# Shaping an antibody interface with an Hpt domain

The target is an Hpt domain-containing protein from Novosphingobium.

Target sequence: MAYLGEAIDAHLVRALGDDPELRRELRRAFLDSALAALDLMQRARCDANWRQAAERLKGLAATFHGDELITLADEAIAGVPGDPAIVRRIRRLLDEIDPAA

Starting antibody Fv, numbered sequentially along each chain: VH: QVQLQQSGSEMARPGASVKLPCKASGDISFDGVMHWVKQRHGHGPEWIGNIIPYFNVINYAEKFKNKVTLTVDRSSRTVYMHLSRLTSEDSAVYYCTRIRSTRYYAYWGQGTSLTVSS VL: DILMTQTPLSLPVSLGDQASISCRSSQNLLDSYGNTNLEWYLQRPGQSPKLLIYKVSNRASGVPDRFSGSGSGTDFTLKISRVEAEDLGIYYCFQYSLLSYTFGGGTKLEIK

A model of the two together, with the target as the first chain:
């Protein structure tokens, strides 16, 4: 069972009410934005671009209090820019989310 | 009934800026994703970008990131597209849309026809 | 960006004919979650685009069963089994992936 996907859904129900169509829409939007930010991290040509992309990812996760993703984003911000290990860990976490659910 | 309300026509001179509204009404949630699409006469549509009020996130297509600014007014439930440094290439119909790539239908505004001429 | 190429550009038909429209993407559209977010739109003269098909082959609500979509990977097809007057207009394929949103250039379905 995907903890991050459940956290998103639970937060959206609490904040916006029980609207399954809106939840699916926002889950997809979150995933697309997060994966795009992760792609920018992988392709970053300088430290500033790396950190900017990681900060964007942190901001997305903060909206629904996704603590695990926030922690990984903070590790990326504080760590070595370009580190492929943190990118793989973030992608593994995002892979828990099914955009079609 | 969901409606995305846009202005019908806008005129502008080269070098000017315009602000195109898209107001959501009916059962549609304002916190959902609003997309903008450009369609020049005789051409296919082009995605400009989107705004996600719930996440406070704006995404732009690379081609439009220095031309377009998206903003939101939550009190009026309106998303605005600002176009700057207008040229004749900006003459087009601009749609706001709630694209949903599922078994549900997508909501499209009627479009704003922008004419840029001297 | 993912490029979407449609053929033909113009498709003249008689009412009642079959019509077939092709769309080819520059990259495989199957994502890591097993989804292919390939859609077909019809834009009638003076109107905004309307969704016909989503996820390759699923008809949107209210779309007649004479419309069918198929394909996978990079090659996709929209078929109309019996063209009616209301089907005239410009058809666009559309893909949605990771903030890459791309329409094809269009295929104009028109009467001979």
């Amino acid at each position: 069972m995907a903890y991050l996907g459940e956290a998103i859904d639970a937060h959206l129900v609490r904040a916006l009410g029980d609207d399954p169509e809106l939840r699916r829409e926002l889950r997809r939007a979150f995933l697309d934005s997060a994966l795009a930010a992760l792609d920018l991290m992988q392709r970053a040509r300088c430290d500033a671009n790396w950190r900017q992309a990681a900060e964007r990812l942190k901001g997305l996760a903060a909206t629904f209090h996704g603590d695990e993703l926030i922690t990984l984003a903070d590790e990326a911000i504080a760590g070595v820019p370009g580190d492929p290990a943190i990118v793989r860990r973030i992608r593994r976490l995002l892979d828990e989310i099914d955009p079609a659910a | 009934q969901v409606q995305l309300q846009q202005s019908g026509s806008e005129m502008a001179r080269p070098g000017a800026s315009v602000k195109l509204p898209c107001k959501a009404s009916g059962d549609i949630s304002f916190d959902g994703v609003m997309h903008w699409v450009k369609q020049r006469h005789g051409h296919g549509p082009e995605w400009i970008g989107n705004i996600i009020p719930y996440f406070n996130v704006i995404n732009y297509a690379e081609k439009f990131k220095n031309k377009v600014t998206l903003t939101v007014d939550r009190s009026s439930r309106t998303v605005y597209m600002h176009l700057s440094r207008l040229t004749s290439e900006d003459s087009a119909v601009y749609y706001c849309t709630r694209i949903r790539s599922t078994r549900y239908y997508a909501y499209w505004g009627q479009g704003t026809s922008l004419t840029v001429s001297s | 960006d993912i490029l979407m190429t449609q053929t033909p550009l113009s498709l003249p038909v008689s009412l009642g004919d079959q019509a077939s429209i092709s769309c080819r993407s520059s990259q495989n559209l199957l994502d890591s979650y097993g989804n292919t977010n390939l859609e077909w739109y019809l834009q009638r003269p003076g109107q905004s685009p309307k969704l016909l098909i989503y996820k390759v082959s699923n008809r949107a609500s209210g779309v007649p069963d004479r419309f069918s979509g198929s394909g996978s990977g990079t090659d996709f097809t929209l078929k109309i089994s019996r063209v009616e007057a209301e089907d005239l207009g410009i058809y666009y394929c559309f893909q949605y992936s990771l903030l890459s949103y791309t329409f094809g250039g269009g295929t104009k379905l028109e009467i001979k």

All structures and binding outcomes here are computed predictions, not measurements.

## Heavy-chain (H:) and light-chain (L:) loops

Trial 1 combines H:Ser29→Arg, H:Ile52→Asn, H:Thr102→Glu and L:Tyr96→His, and is predicted to impair binding severely. In the starting design, our first reference, H:Ser29 rests on target Leu22 and H:Ile52 on Ala29, while H:Thr102 and L:Tyr96 graze Arg28 (unprefixed residues are the target's). The variant cannot be placed reliably on the target, so its contacts offer no explanation. The reference stays.

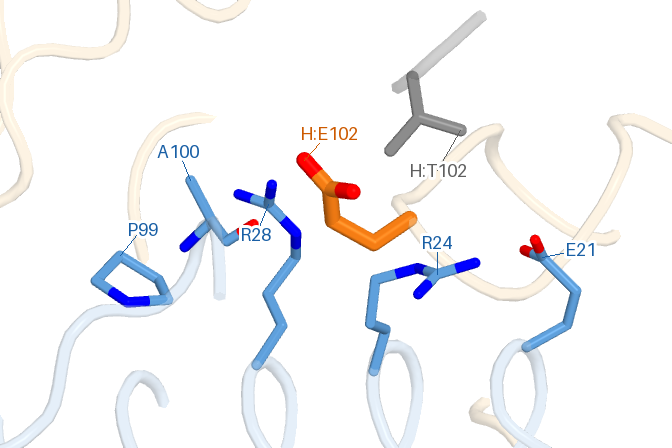
H:Thr102→Glu, overlaid on the reference pose near Glu21, Arg24 and Arg28, with the old side chain gray, the new one orange and target residues blue. Dashes in these pictures mark polar contacts in a single prediction; the text goes by what most predictions agree on, which may be fewer bonds.

Trial 2 makes the single replacement H:Thr102→Pro, which is predicted to be neutral. Threonine only brushes Arg28, and proline has no consistent partner. This CDR-H3 side chain probably contributes little, and the reference keeps threonine.

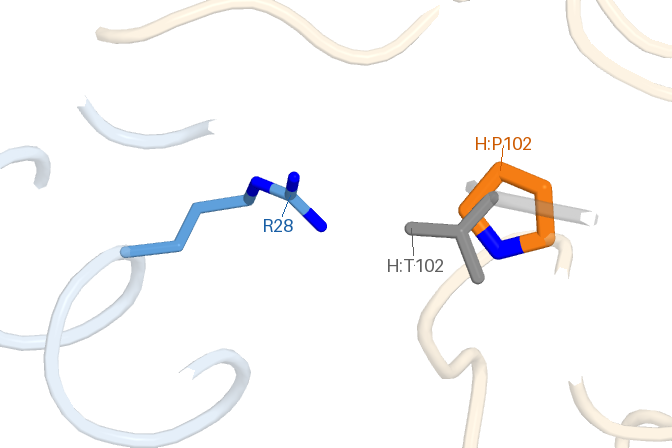
H:Thr102→Pro beside target Arg28.

In trial 3, H:Val33→His, H:Tyr54→His, H:Phe55→Met and L:Tyr33→Arg are expected to reduce affinity greatly. In the reference, H:Val33 contacts Glu25, while H:Tyr54 and H:Phe55 cover a largely hydrophobic patch of Leu12, Leu16, Leu26, Phe30 and Thr63. L:Tyr33 lies against Leu31, Asp95, Ile97 and Pro99. Exchanging three well-packed rings at once may remove too much nonpolar contact, but no dependable arrangement emerges to show it. The set is dropped.

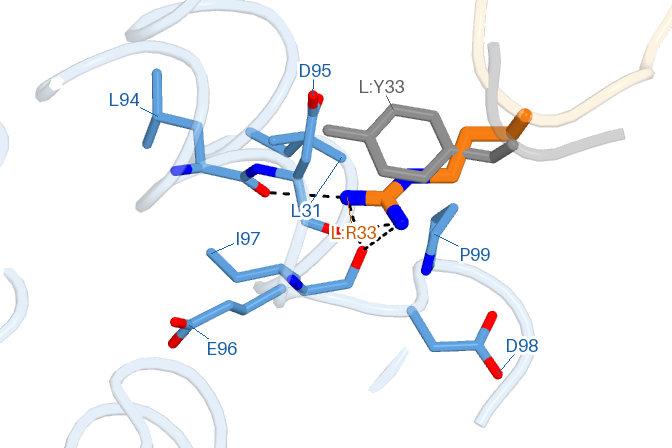
L:Tyr33→Arg near target Leu31 and the stretch from Leu94 to Pro99.

Trial 4 introduces H:Ile52→Trp, H:Tyr54→Trp, H:Arg100→Lys and L:Tyr96→Arg, and the modelled interaction gets much weaker. Beforehand, H:Arg100 and L:Tyr96 make little or no contact, whereas H:Ile52 meets Ala29 and H:Tyr54 hydrogen-bonds to His11 from the hydrophobic patch. Two tryptophans could crowd this region, although the variant's position is too uncertain to tell. None of the four is kept.

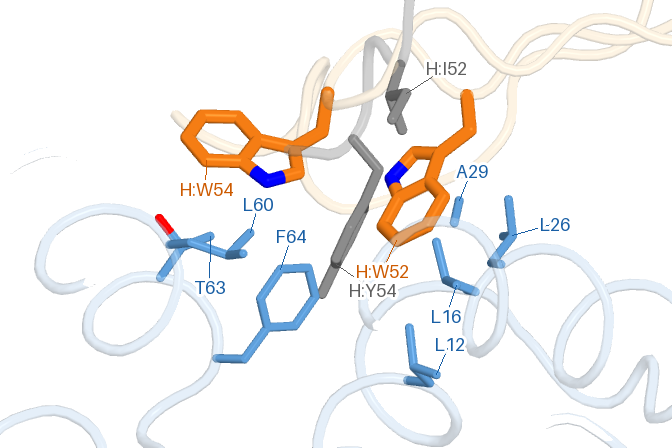
H:Tyr54→Trp and H:Ile52→Trp among target residues including Leu12, Leu26, Ala29 and Phe64.

For H:Gly32→His, in trial 5, the predicted effect is negative. Glycine lightly touches Leu22, Glu25 and Leu26; histidine presses against the first two and hydrogen-bonds to Glu25. Meanwhile, Leu22 loses H:Ser29 and gains H:Asp31 as a partner. These contacts do not explain the decline. Perhaps CDR-H1 benefits from glycine's small size or backbone freedom, and the reference retains it.

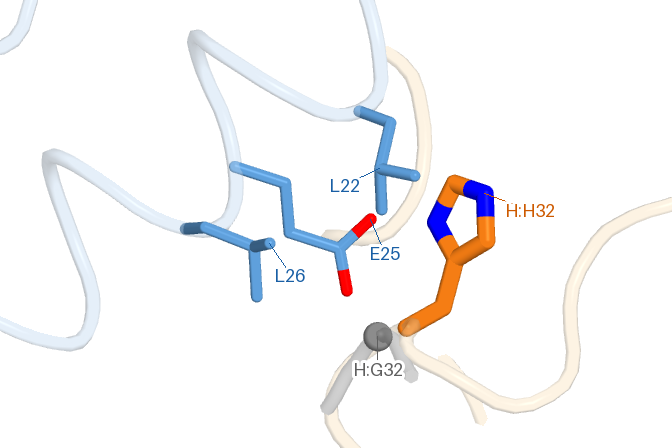
H:Gly32→His facing target Leu22, Glu25 and Leu26.

## Along the target helix from Glu25 to Ala36

Trial 6, L:Leu99→Gln, is predicted to improve binding. Leucine sits against Ala36, whereas glutamine leans on Leu35 and hydrogen-bonds through its backbone to Asp32. Nearby, L:Tyr96 gains a backbone hydrogen bond to Arg28, and L:Leu98 gains contact with Arg28 and Asp32. Because the gains involve backbone and neighbours, the benefit may come from how CDR-L3 as a whole settles against the helix. This variant becomes the reference.

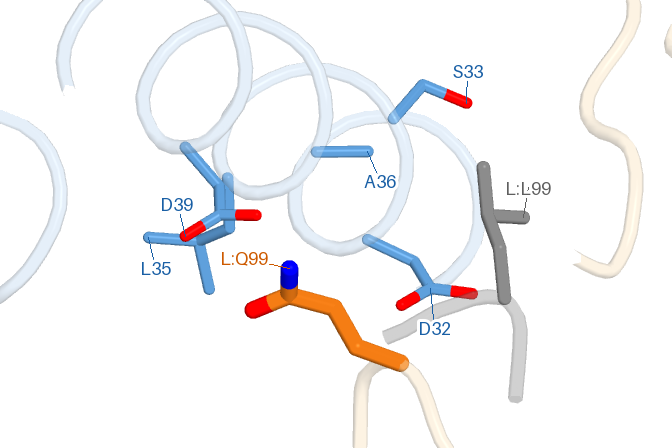
L:Leu99→Gln alongside target Asp32, Leu35 and Ala36.

With H:Ile52→Tyr, trial 7 is predicted to be strongly deleterious. Isoleucine fits against Ala29, but the tyrosine variant finds no convincing placement. Alanine's small side chain lets a partner approach the helix closely, so there is plausibly no room for a long, rigid ring. That reading also fits the tryptophan in trial 4. Isoleucine stays.

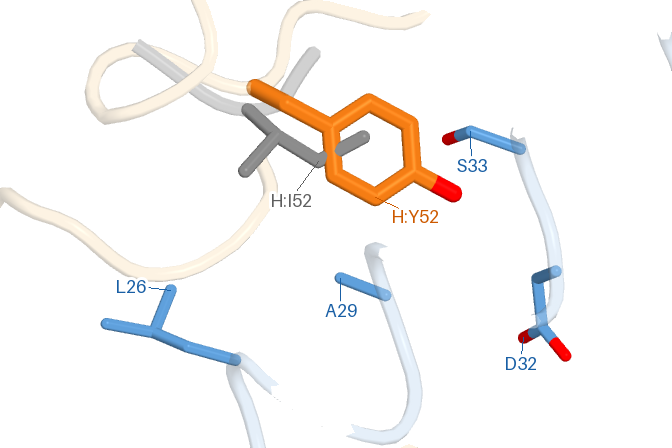
H:Ile52→Tyr opposite target Leu26, Ala29, Asp32 and Ser33.

Trial 8 brings together H:Val33→Ile, H:Phe55→Ala, L:Ser97→Val and L:Tyr101→Lys, and is expected to reduce affinity sharply. H:Phe55 spans Leu26, Phe30, Leu60 and Thr63, while alanine touches only Phe64. Backbone hydrogen bonds from L:97 to Arg28 and from L:Gln99 to Asp32 disappear. H:Ile33 adds contact with Ala29, and L:Lys101 trades tyrosine's hydrogen bond and packing with Asp32 for a salt bridge. Lost hydrophobic coverage is a likely contributor, though it is not tested alone. The reference is unchanged.

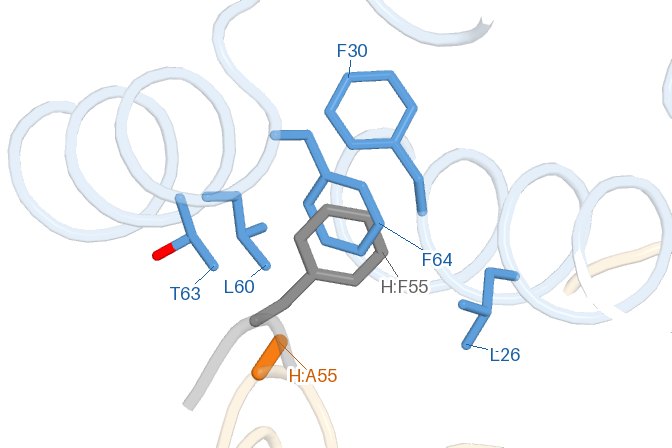
H:Phe55→Ala with target Leu26, Phe30, Leu60, Thr63 and Phe64.

The replacements in trial 9 are H:Asp31→Tyr, H:Val33→Thr, L:Asn35→Asp and L:Gln99→Asn, and their predicted effect is strongly negative. H:Tyr31 makes firmer contact with Leu16, but H:Thr33 keeps only the backbone bond to Glu25. L:Asn99 touches Ala36 instead of Asp32 and Leu35, and L:Asp35 remains peripheral. Elsewhere, H:Asn59 loses its bond to Ser33 and L:Tyr33 lets go of Ile97. Several small losses across both chains may add up, and the variant is set aside.

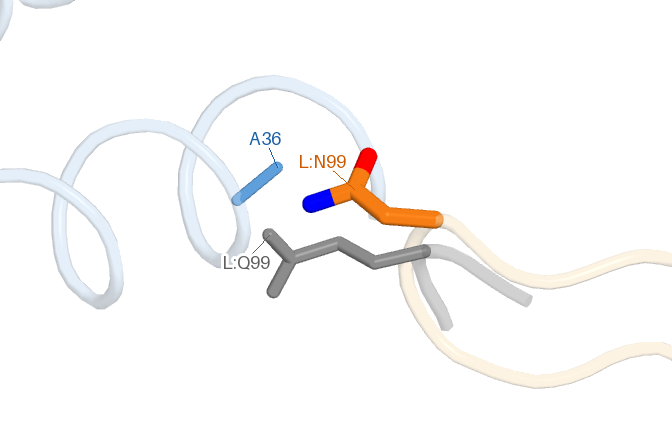
L:Gln99→Asn near target Ala36, with the earlier binder overlaid on the new pose.

## CDR-H2 and CDR-L1

Trial 10 applies H:Tyr54→Val, H:Val57→Asp, L:Ser32→Tyr and L:Gln99→His, and the modelled interaction gets stronger. H:Val54 gives up Ala15 and Thr63 but still covers Leu12 and Leu26, and engages His11 through packing and a backbone hydrogen bond. H:Asp57 preserves valine's contact with Leu60 while adding a salt bridge to Arg56 and a hydrogen bond to Ser33, both natural partners for a carboxylate.

Where L:Ser32 has no lasting contact, the longer tyrosine reaches Leu35 and hydrogen-bonds to Asp95. L:His99 exchanges glutamine's contacts for Ala36, and H:Phe55 loses Leu60 and Thr63. Elsewhere, L:Asp31 gains a salt bridge to Arg28. The new polar links plausibly outweigh the losses, but no single replacement can take the credit. All four pass into the new reference.

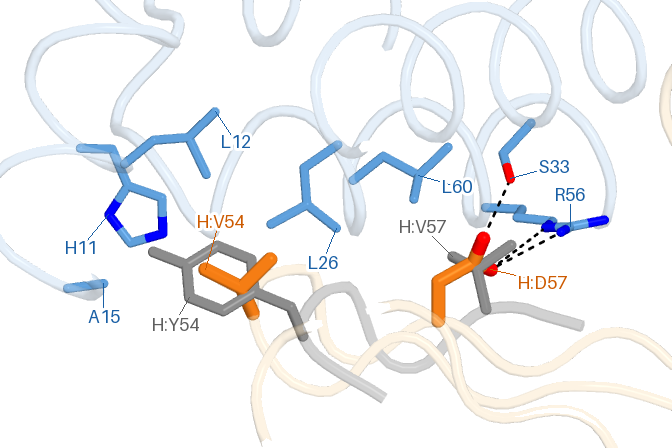
H:Tyr54→Val and H:Val57→Asp with target residues including His11, Leu12, Leu26, Ser33 and Arg56.

Trial 11 tests H:Asp57→Phe, and predicted binding hardly changes. The salt bridge and hydrogen bond vanish, but the ring lies against the same three residues, Ser33, Arg56 and Leu60, and the H:Ile58 backbone picks up a bond to Arg56. These contacts appear to compensate, suggesting that a negative charge is not essential here. The reference keeps aspartate.

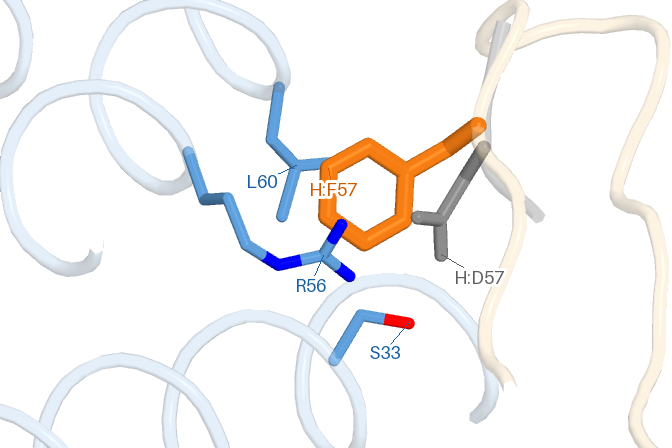
H:Asp57→Phe against target Ser33, Arg56 and Leu60.

L:Asn37→Trp, in trial 12, is predicted to impair binding greatly. Asparagine only skims Arg28, whereas tryptophan contacts Arg43 in a shifted complex. H:Val54 loses its hold on His11, and the salt bridge between L:Asp31 and Arg28 breaks. The bulky indole probably cannot fit the original arrangement, so a position with little contact need not have spare room. It is not carried forward.

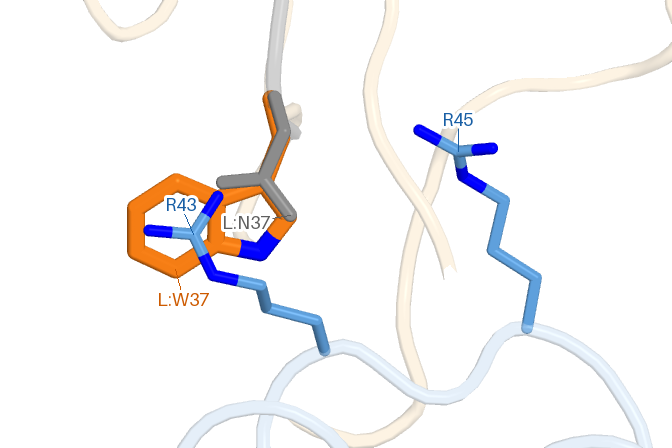
L:Asn37→Trp near target Arg43 and Arg45, with the earlier binder overlaid on the new pose.

In trial 13, H:Ile58→Val is predicted to be neutral. Both residues only just reach Arg56, so the missing carbon seems to matter little. Across the interface, L:His99 moves from Ala36 to Asp32 and Ser33 with no net benefit. The reference stands.

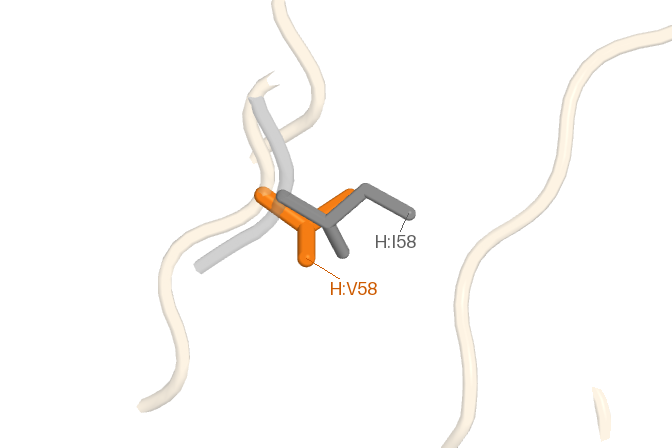
H:Ile58→Val, with no target residue near enough to be drawn.

Trial 14 makes H:Ile52→Val, which is expected to leave affinity about the same. In this reference, isoleucine lightly touches Leu26, Ala29 and Ser33. Valine settles on Ala29, and H:Val33 regains its packing against Glu25. Taken with trial 7, this suggests that the position tolerates slight trimming far better than aromatic bulk. Isoleucine is retained.

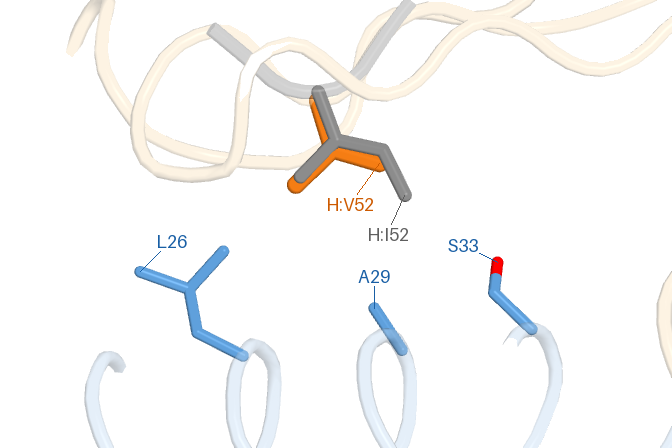
H:Ile52→Val opposite target Leu26, Ala29 and Ser33.

After L:Tyr33→Phe, in trial 15, the modelled interaction is about as strong as before. Removing the hydroxyl removes a hydrogen bond to Asp32, but the ring still lies against Arg28, Leu31 and Pro99. The ring therefore seems to be the useful part, perhaps because water can replace the lost bond. Tyrosine remains in the reference.

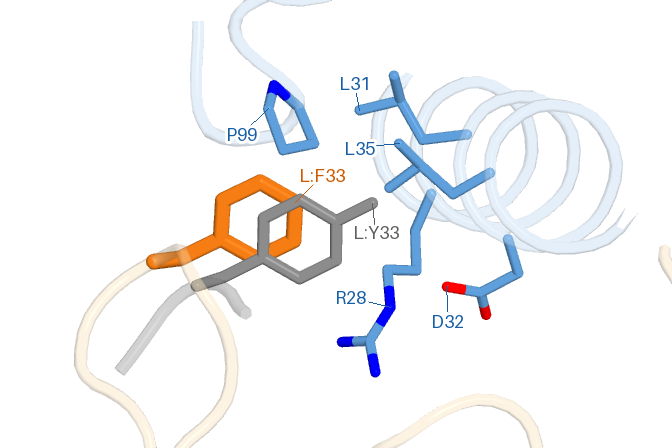
L:Tyr33→Phe among target Arg28, Leu31, Asp32, Leu35 and Pro99.

## CDR-H3 and the surrounding loops

The predicted effect of H:Arg100→Lys, in trial 16, is neutral. Arginine grazes Glu25, while lysine forms a salt bridge with Asp32. H:Val33 gains packing against Glu25, but H:Val54 loses its backbone bond to His11. These changes may cancel, and a salt bridge must also repay the cost of stripping water from two charges. The replacement is not adopted.

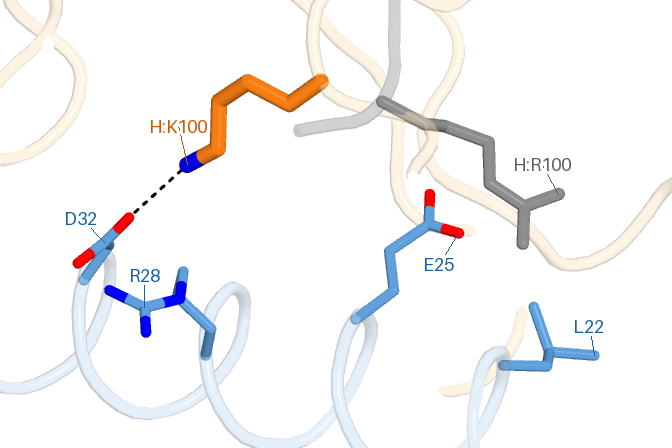
H:Arg100→Lys near target Leu22, Glu25, Arg28 and Asp32.

Trial 17 combines H:Phe55→Ile, H:Asn59→Glu, H:Arg100→Phe and H:Ser101→Gly, and is predicted to be highly deleterious. In the reference, H:Phe55 covers Leu26, Phe30 and Phe64, and H:Asn59 hydrogen-bonds to Arg56. The variant sits differently: H:Ile55 meets Glu6 and Ala10, H:Glu59 pairs with Arg14, and H:Phe100 touches Arg14 and Gly17. Position H:101 has no regular partner in either design. The move may reflect the loss of CDR-H2 anchors, though the four effects cannot be separated. The reference holds.

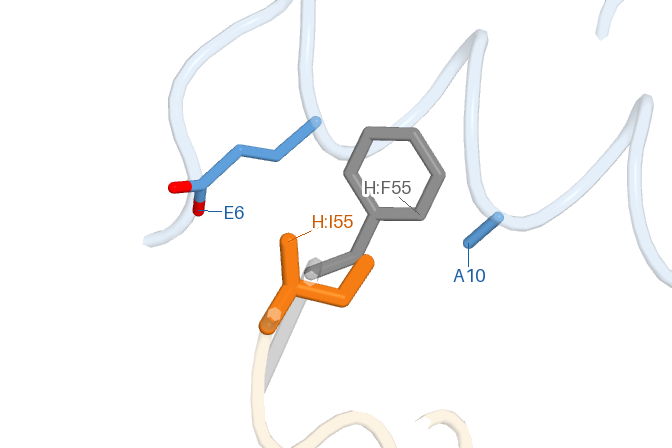
H:Phe55→Ile near target Glu6 and Ala10, with the earlier binder overlaid on the new pose.

In trial 18, H:Gly32→Met, H:Val54→Ile, H:Asn59→Tyr and L:Leu98→Pro are expected to reduce affinity greatly. H:Met32 presses against Leu22 and Glu25, much as histidine does in trial 5. H:Ile54 gains Leu16 but loses His11, H:Tyr59 lacks asparagine's bond to Arg56, and L:Pro98 keeps the contact with Asp32. H:Phe55 and H:Asn56 also part from Phe64 and Thr63, respectively. Three larger heavy-chain side chains may together unseat CDR-H2. None of these replacements is kept.

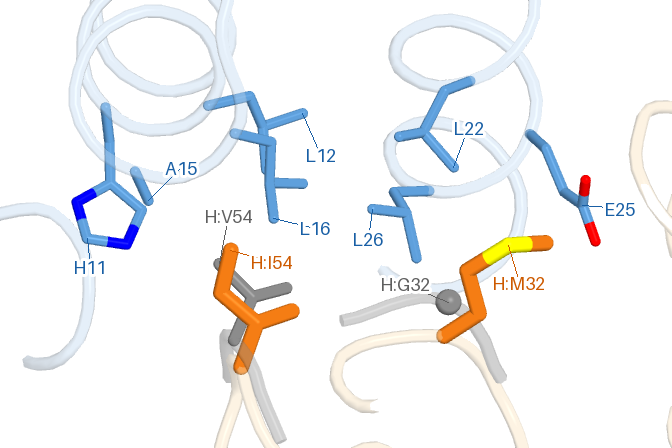
H:Val54→Ile and H:Gly32→Met with target residues including His11, Leu12, Leu16, Leu22 and Glu25.

## The whole interface

The best design overall comes from trial 10 and is predicted to bind far better than the start. It carries H:Tyr54→Val, H:Val57→Asp, L:Ser32→Tyr and L:Leu99→His, the last by way of glutamine.

Final sequence: VH: QVQLQQSGSEMARPGASVKLPCKASGDISFDGVMHWVKQRHGHGPEWIGNIIPVFNDINYAEKFKNKVTLTVDRSSRTVYMHLSRLTSEDSAVYYCTRIRSTRYYAYWGQGTSLTVSS VL: DILMTQTPLSLPVSLGDQASISCRSSQNLLDYYGNTNLEWYLQRPGQSPKLLIYKVSNRASGVPDRFSGSGSGTDFTLKISRVEAEDLGIYYCFQYSLHSYTFGGGTKLEIK

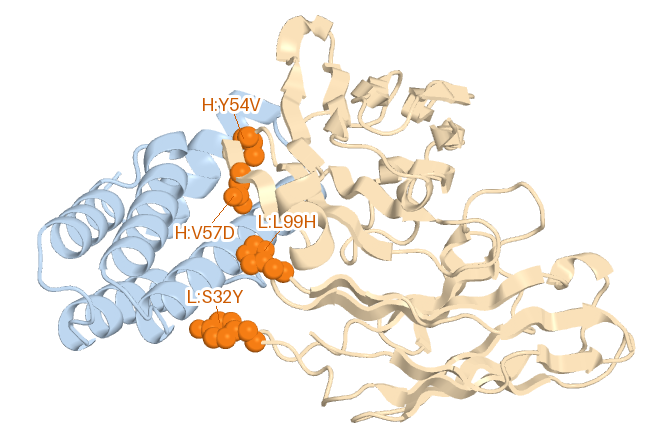
The final complex, with the target pale blue, the binder pale orange and side chains that differ from the start as orange spheres.

The predictions favor a binder whose CDR-H2 covers the target's hydrophobic patch and makes polar links at its edge. That means phenylalanine at H:55 against Leu26, Phe30 and Phe64, with valine at H:54 sufficient for His11, Leu12 and Leu26. Every variant lacking H:Phe55 fares much worse, although each carries other replacements too. Position H:52 suits a compact aliphatic residue, either isoleucine or valine. Near Arg56, H:Asn59 supplies a hydrogen bond, and H:57 accepts either aspartate or phenylalanine.

On the light chain, the predictions favor an aromatic ring at L:33 against Arg28, Leu31 and Pro99, with the hydroxyl optional. The best design also pairs L:Asp31 with Arg28 and extends L:Tyr32 to Leu35 and Asp95. At L:99, glutamine in place of leucine is the only single replacement expected to enhance affinity, while histidine succeeds as part of a group.

The changes to avoid, according to these predictions, are large aromatic residues at H:52 or L:37, added bulk at H:Gly32, and combinations that disturb several established contacts at once. An extra hydrogen bond or salt bridge appears useful only when the surrounding fit is preserved.